The target is a bacterial transglycosylase, or possibly one domain of it, with the sequence: MSKILAACLMLAAQTYSVPPAVMLGILQVEGGNVGQQVKNTNGTYDLGPMQINTIWIPQLADYWGVDNGTAARWVRDDACTNMGVAAWILRGHIDQSGSLSTAIAHYHSKTPSKGYGYRAKVVESMRKNGLIKSASR

The starting binder is a nanobody, numbered sequentially along its chain and not by an antibody scheme: QLQLVESGGGLVQAGGSLRLSCTASGRLLLMGWFRQGPGKEREFVALINTRVDVTYYADSVKGRFTISRDNAKNTLYLQMNSLKSEDTAVYYCAASRGLTFNEDLWQYWGKGTRVTVSS

Predicted complex (target, then binder):
Amino acid sequence: MSKILAACLMLAAQTYSVPPAVMLGILQVEGGNVGQQVKNTNGTYDLGPMQINTIWIPQLADYWGVDNGTAARWVRDDACTNMGVAAWILRGHIDQSGSLSTAIAHYHSKTPSKGYGYRAKVVESMRKNGLIKSASR
Amino acid sequence: QLQLVESGGGLVQAGGSLRLSCTASGRLLLMGWFRQGPGKEREFVALINTRVDVTYYADSVKGRFTISRDNAKNTLYLQMNSLKSEDTAVYYCAASRGLTFNEDLWQYWGKGTRVTVSS
Repeated sequence: MSKILAACLMLAAQTYSVPPAVMLGILQVEGGNVGQQVKNTNGTYDLGPMQINTIWIPQLADYWGVDNGTAARWVRDDACTNMGVAAWILRGHIDQSGSLSTAIAHYHSKTPSKGYGYRAKVVESMRKNGLIKSASR
Repeated sequence: QLQLVESGGGLVQAGGSLRLSCTASGRLLLMGWFRQGPGKEREFVALINTRVDVTYYADSVKGRFTISRDNAKNTLYLQMNSLKSEDTAVYYCAASRGLTFNEDLWQYWGKGTRVTVSS
């Protein structure tokens, strides 16, 4: 991971009071890159390192005072913007559910079968990278 | 609409100090200082994340410049010590709603205050 991307991740995590280890786990599971755009079957796109879905773009564009196209390019192409949006989304899920564990699942999907599988991948990535302890016996 | 007004610029001898102020009409996520030297592009100097009071500095000013904020006065400061001729520039206060180092994405800018460092 580049020095710029790592710095953006830490800054985003600090800004929204989310664990950096969770942010890194999500990044590794998403596997996205700056500039990446991945089309979904429902006509939306996932953008950049944290694979931010374009459903969020109208709200972000309004908040930033720019058009949707500009907001989408910022999220796709600027590492710190992408990481900040991901942390903001995760914080929203934490606040809504009251649970970090639930929020990790909801970052991917509120459908339990999809969200729980995703969460398992994120937690396993964190353990493999020494970001959390192995489960106690 | 956020308004940013810089002050405190002037002429100073090399090795000297200046304190710049930026009075803001409100608070945004990132607040910081940029500068543009003669014949150069505008460059990042320092920022503060106002949500958590975390600061970041350009390498060229680390150890010499200190960014700080007075929450009660909505005022951002840049303390500049051990000034060099290379620090001669127009200094701009700026603010962003987004989390970014890319100045093209920063939305609010002051008109600038001139700092001249003589040898």

The site is largely helical. One side presents the target's L11, A12, T15 and Y16, and the other its aromatic Y63, W64 and W74, with D78, C80 and T81 nearby. Initially, the binder's N49, R51 and V52 gather around T15, while its third complementarity-determining loop (CDR3) contributes R97, L99, T100, F101 and L105. None of these binders has been made or assayed, and all structures and outcomes are computed. Each round makes one replacement in the best design so far, called the reference.

Upon G98P, in round 1, the complex is predicted to form far more readily. The glycine only grazes the target's W64, whereas proline rests against both W64 and W74. The binder's N102 also gains a hydrogen bond to target D78, although R97 stops packing against Y63. Proline probably supplies nonpolar surface while stiffening CDR3, and it is carried forward.

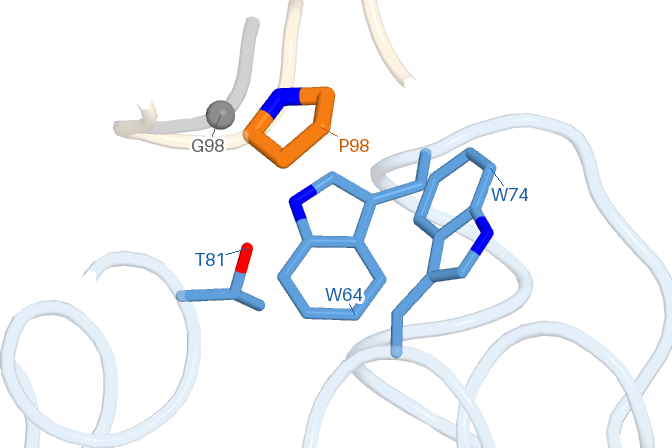
G98P is shown with the old residue in gray, the new one in orange, and target residues W64, W74 and T81 in blue. Dashes in these pictures mark polar contacts in a single prediction; the text follows the consensus of the predictions, so the two can differ.

What L105F produces in round 2 is much weaker predicted binding. The leucine lies against the target's W74 and D78, and with phenylalanine the binder cannot be placed reliably. The ring may be too bulky for this space, so leucine stays.

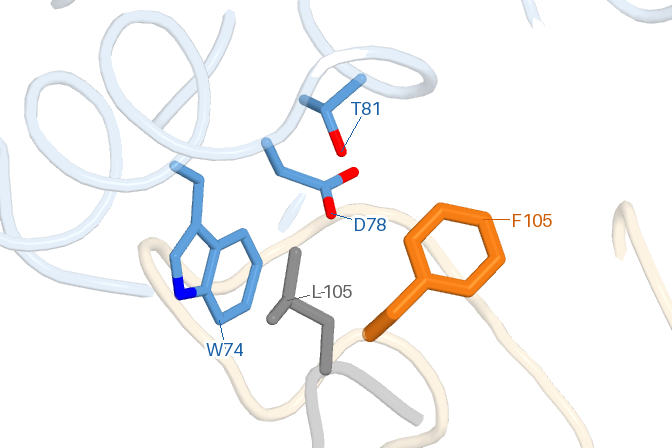
L105F is overlaid on the earlier pose, beside target W74, D78 and T81.

With N49D, in round 3, the computed affinity falls sharply. Asparagine hydrogen-bonds to the target's T15, but aspartate finds no lasting partner. The binder's R51 also loses its hold on T15, and L99 its contact with target A12. A negative charge seems poorly suited to this uncharged patch, and the reference is unchanged.

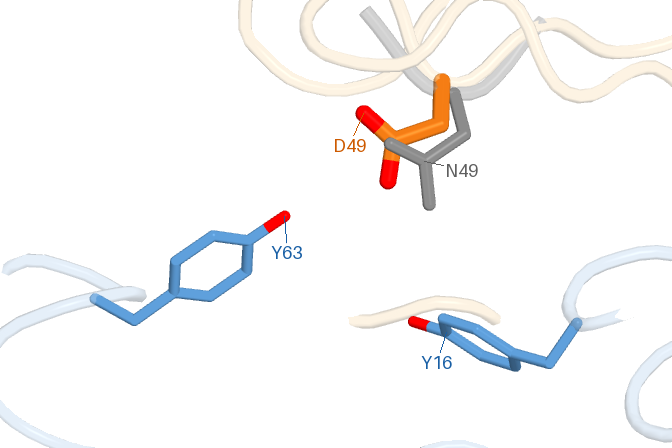
N49D is shown near target Y16 and Y63, with the old binder overlaid on the new pose.

The Q107L variant of round 4 has higher predicted affinity than the reference. Glutamine hydrogen-bonds to the backbone of the target's W64 and touches W74, while leucine keeps only the W74 contact. A nonpolar neighbor for the indole ring is apparently worth more than that hydrogen bond. L107 joins P98 in the reference.

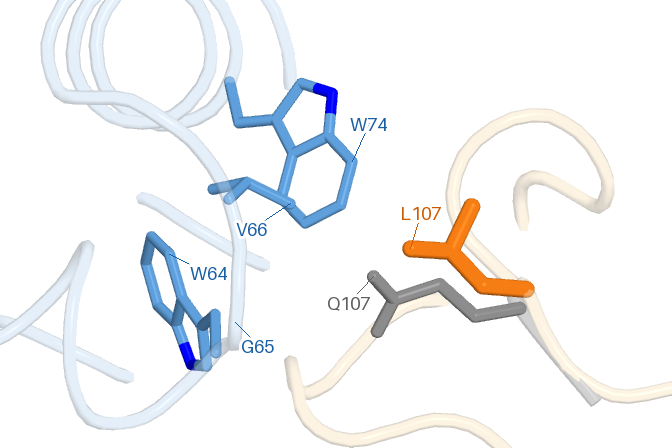
Q107L is shown with target W64, G65, V66 and W74.

Upon R97T, in round 5, the modelled complex forms less readily. In the current reference, arginine hydrogen-bonds to the backbone of the target's Y63 and leans on W64. Threonine touches both residues but lacks the bond, perhaps for want of reach, and is not retained.

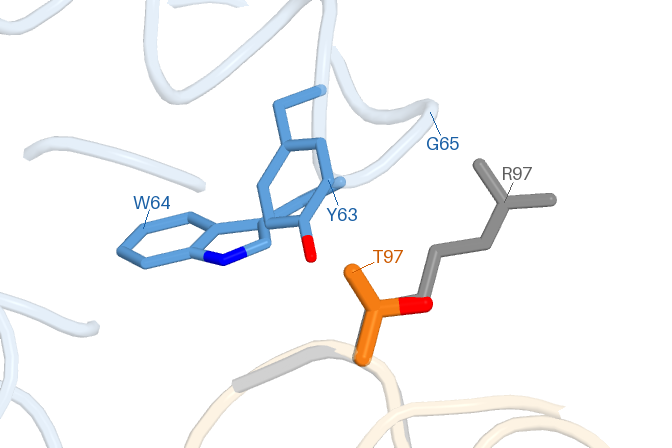
R97T is shown with target Y63, W64 and G65.

Round 6 introduces N49I, which produces tighter predicted binding. The hydrogen bond to the target's T15 gives way to packing against L11 and T15. The binder's L99 adds a contact with target C80 and a further hydrogen bond to T81, and F101 reaches target C8. Taken with the aspartate result, this suggests that the patch prefers a nonpolar partner. I49 enters the reference.

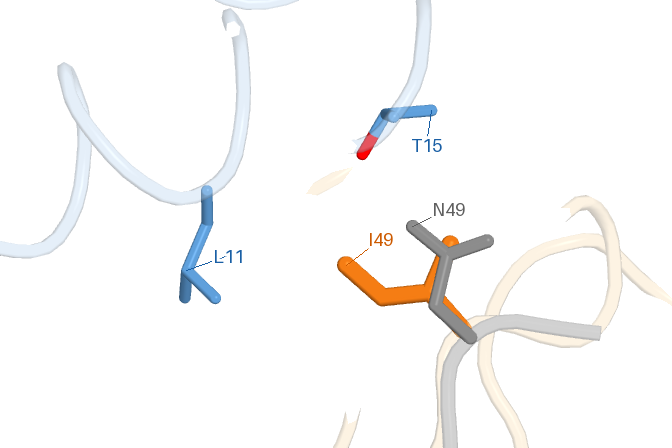
N49I is shown with target L11 and T15.

With S96A, in round 7, the expected affinity drops steeply. Serine has no persistent contact with the target, yet the alanine variant yields no dependable complex, so the contacts do not explain the loss. The hydroxyl may help to shape CDR3, and serine is kept.

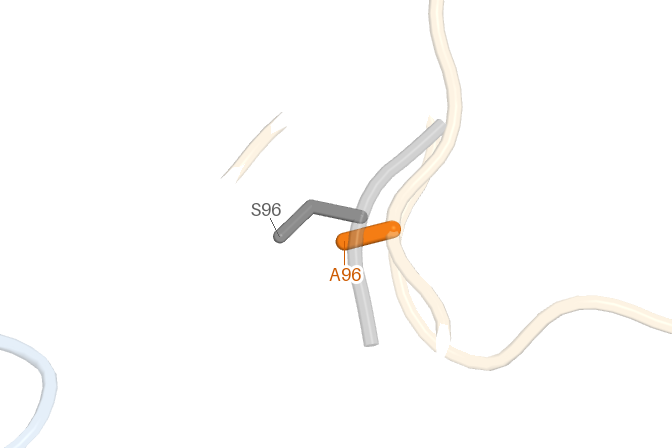
S96A is overlaid on the earlier pose, with no target residue close enough to draw.

For N102W, in round 8, predicted affinity is far lower than that of the reference. The asparagine by now only brushes the target's D78, and tryptophan leaves the binding mode uncertain. A light contact evidently need not mean room for a large ring. The replacement is discarded.

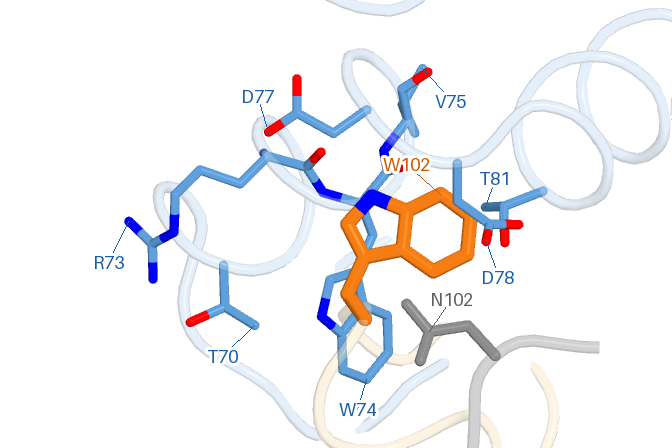
N102W is overlaid on the earlier pose, among target residues including R73, W74, D77 and D78.

Upon R97P, in round 9, the complex is expected to form much less readily. No credible arrangement emerges to replace arginine's contacts with the target's Y63 and W64. Proline cannot donate a hydrogen bond and, directly before P98, may overconstrain the loop. Arginine remains.

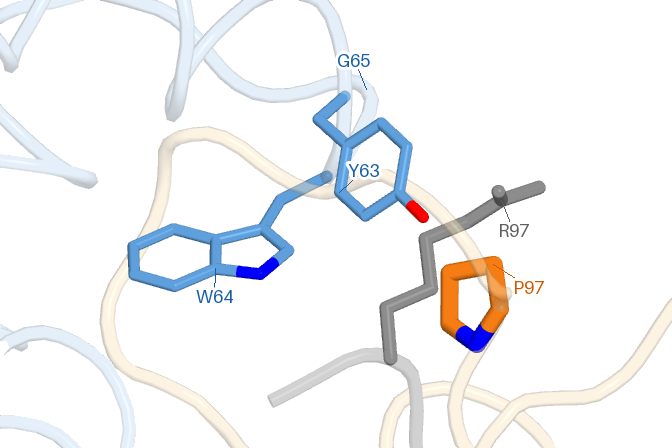
R97P is overlaid on the earlier pose, beside target Y63, W64 and G65.

What F101M produces in round 10 is essentially unaltered computed binding. Phenylalanine contacts the target's C8, L11 and C80, and methionine only C80. A flexible hydrophobic chain seems adequate here, but it brings no clear advantage, and F101 stays.

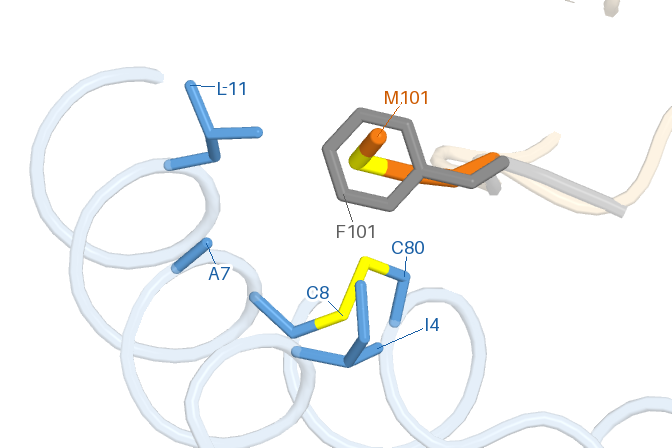
F101M is shown with target I4, A7, C8, L11 and C80.

With L29K, in round 11, the predicted affinity falls. Leucine skims the target's T15 and Y16, whereas lysine lies against Y63 and hydrogen-bonds to it. Meanwhile the binder's R51 loses its packing against T15 and Y16, and V52 its packing against T15. These losses plausibly outweigh the new bond, and the reference stands.

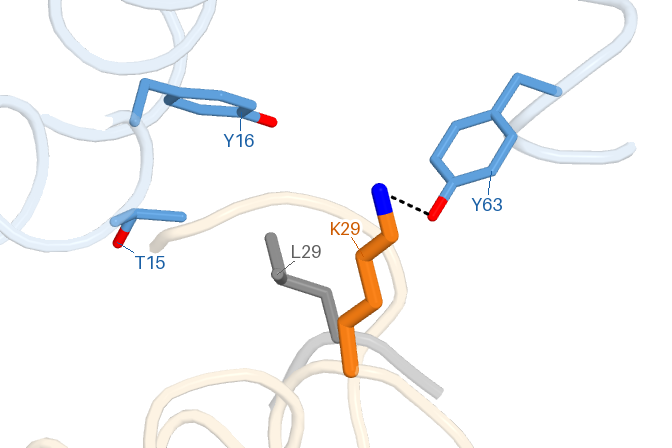
L29K is shown with target T15, Y16 and Y63.

The R97K variant of round 12 is similar to the reference in modelled affinity. Lysine keeps the contact with the target's W64 but not the bond to Y63, and the binder's L99 slips off target C80. That bond therefore seems dispensable when a long, positive side chain remains, which threonine does not offer. Arginine is retained.

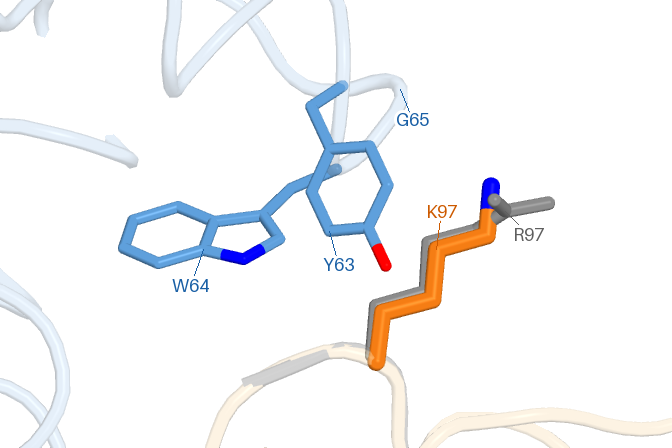
R97K is shown with target Y63, W64 and G65.

Upon Y56F, in round 13, the complex is predicted to form far less readily. Tyrosine covers the target's A7 and L11, and phenylalanine only L11. The binder's L99 gains target G84 but loses C80 and one hydrogen bond to T81. The hydroxyl has no identified bonding partner on the target, so it may act indirectly by helping to seat the binder. Tyrosine stays.

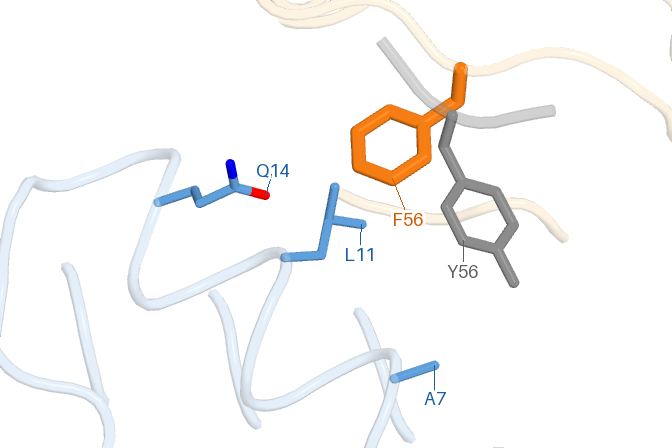
Y56F is shown with target A7, L11 and Q14.

Round 14 introduces R97Y, which gives much weaker computed binding. Tyrosine lies against the target's Y63 and W64 without arginine's hydrogen bond, while the binder's V54 and F101 lose target Q14 and C8, respectively. A rigid, neutral ring may shift the wider interface, and it is not adopted.

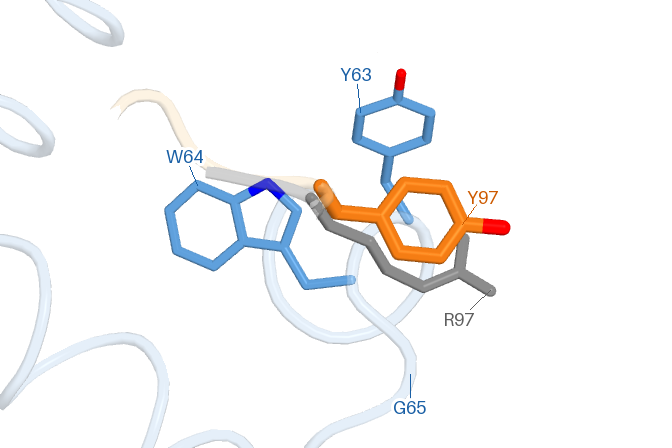
R97Y is shown with target Y63, W64 and G65.

With L99T, in round 15, the expected affinity falls greatly. Leucine nestles among the target's L11, A12 and C80 while its backbone bonds to T81, but the threonine variant has no well-defined placement. The shorter, more polar side chain probably cannot fill this hydrophobic hollow. L99 is kept.

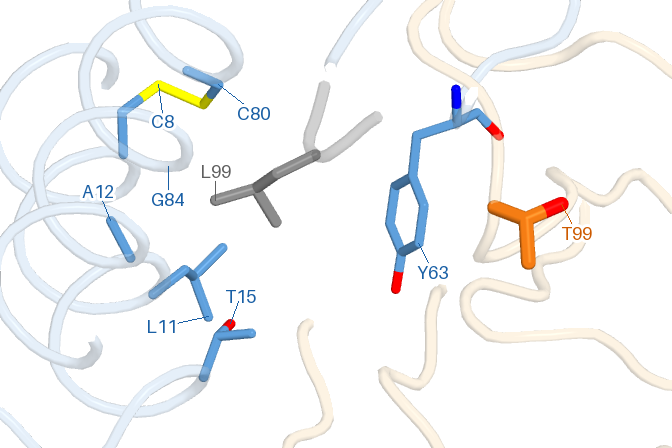
L99T is overlaid on the earlier pose, among target residues including L11, A12, C80 and G84.

For R51F, in round 16, predicted affinity is lower than that of the reference. Arginine hydrogen-bonds to the backbone of the target's T15 and lies along T15 and Y16. Phenylalanine keeps only the T15 packing, and the binder's V52 loses its own contact there. Reach and a hydrogen-bond donor both appear useful, and R51 remains.

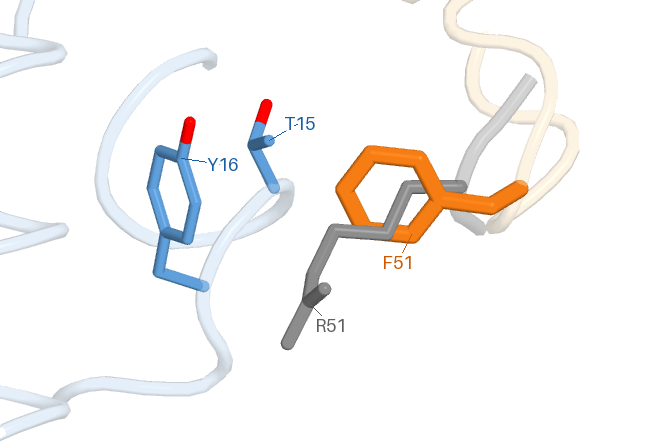
R51F is shown with target T15 and Y16.

Upon L105F, repeated in round 17 with I49 and L107 now present, the modelled complex again forms far less readily. Leucine's fit against the target's W74 and D78 once more gives way to an unresolved arrangement. The recurrence suggests a local limit on size or shape, and leucine is retained.

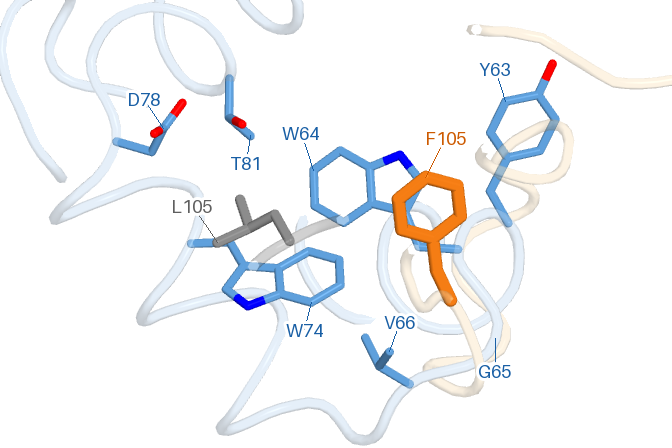
L105F is overlaid on the earlier pose, among target residues including W64, W74, D78 and T81.

What R97E produces in round 18 is much weaker predicted binding. Arginine engages the target's Y63 and W64, whereas glutamate yields no trustworthy complex and is set aside. Since only lysine has matched arginine, the position probably favors a long, positive side chain near the target's backbone carbonyls.

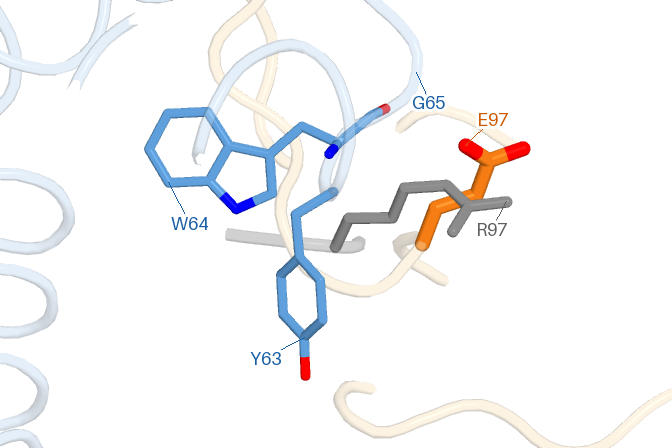
R97E is overlaid on the earlier pose, beside target Y63, W64 and G65.

The best design overall carries N49I, G98P and Q107L. It is predicted to bind far better than the starting nanobody, with a confidently modelled interface, and its sequence is: QLQLVESGGGLVQAGGSLRLSCTASGRLLLMGWFRQGPGKEREFVALIITRVDVTYYADSVKGRFTISRDNAKNTLYLQMNSLKSEDTAVYYCAASRPLTFNEDLWLYWGKGTRVTVSS

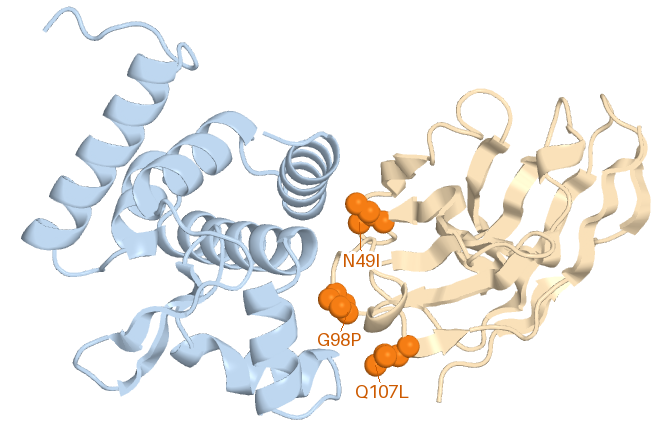
The final complex is shown with the target in pale blue, the binder in pale orange, and the side chains introduced by N49I, G98P and Q107L as orange spheres.

Against this target, the predictions favor closely fitted nonpolar side chains on both sides of the site. The target's W74 is met by the binder's P98, L105 and L107, with the proline also reaching W64 and T81 and giving the largest predicted gain. The target's L11 is surrounded by the binder's I49, Y56, L99 and F101. Position 49 favors an aliphatic residue, 56 a tyrosine with its hydroxyl, and 99 a leucine, while 101 accepts phenylalanine or methionine.

Around this core, the predictions favor arginine at binder position 51, beside the target's T15 backbone, and arginine or lysine at 97, beside Y63 and W64. The binder's T100 also hydrogen-bonds to target D78, and its D59 forms a salt bridge with target K3, although neither position is varied here. The models disfavor acidic residues at 49 and 97, aromatic replacements at 51, 97, 102 and 105, threonine at 97 or 99, proline at 97 and lysine at 29. They also favor keeping S96, which appears to matter despite having no stable contact with the target.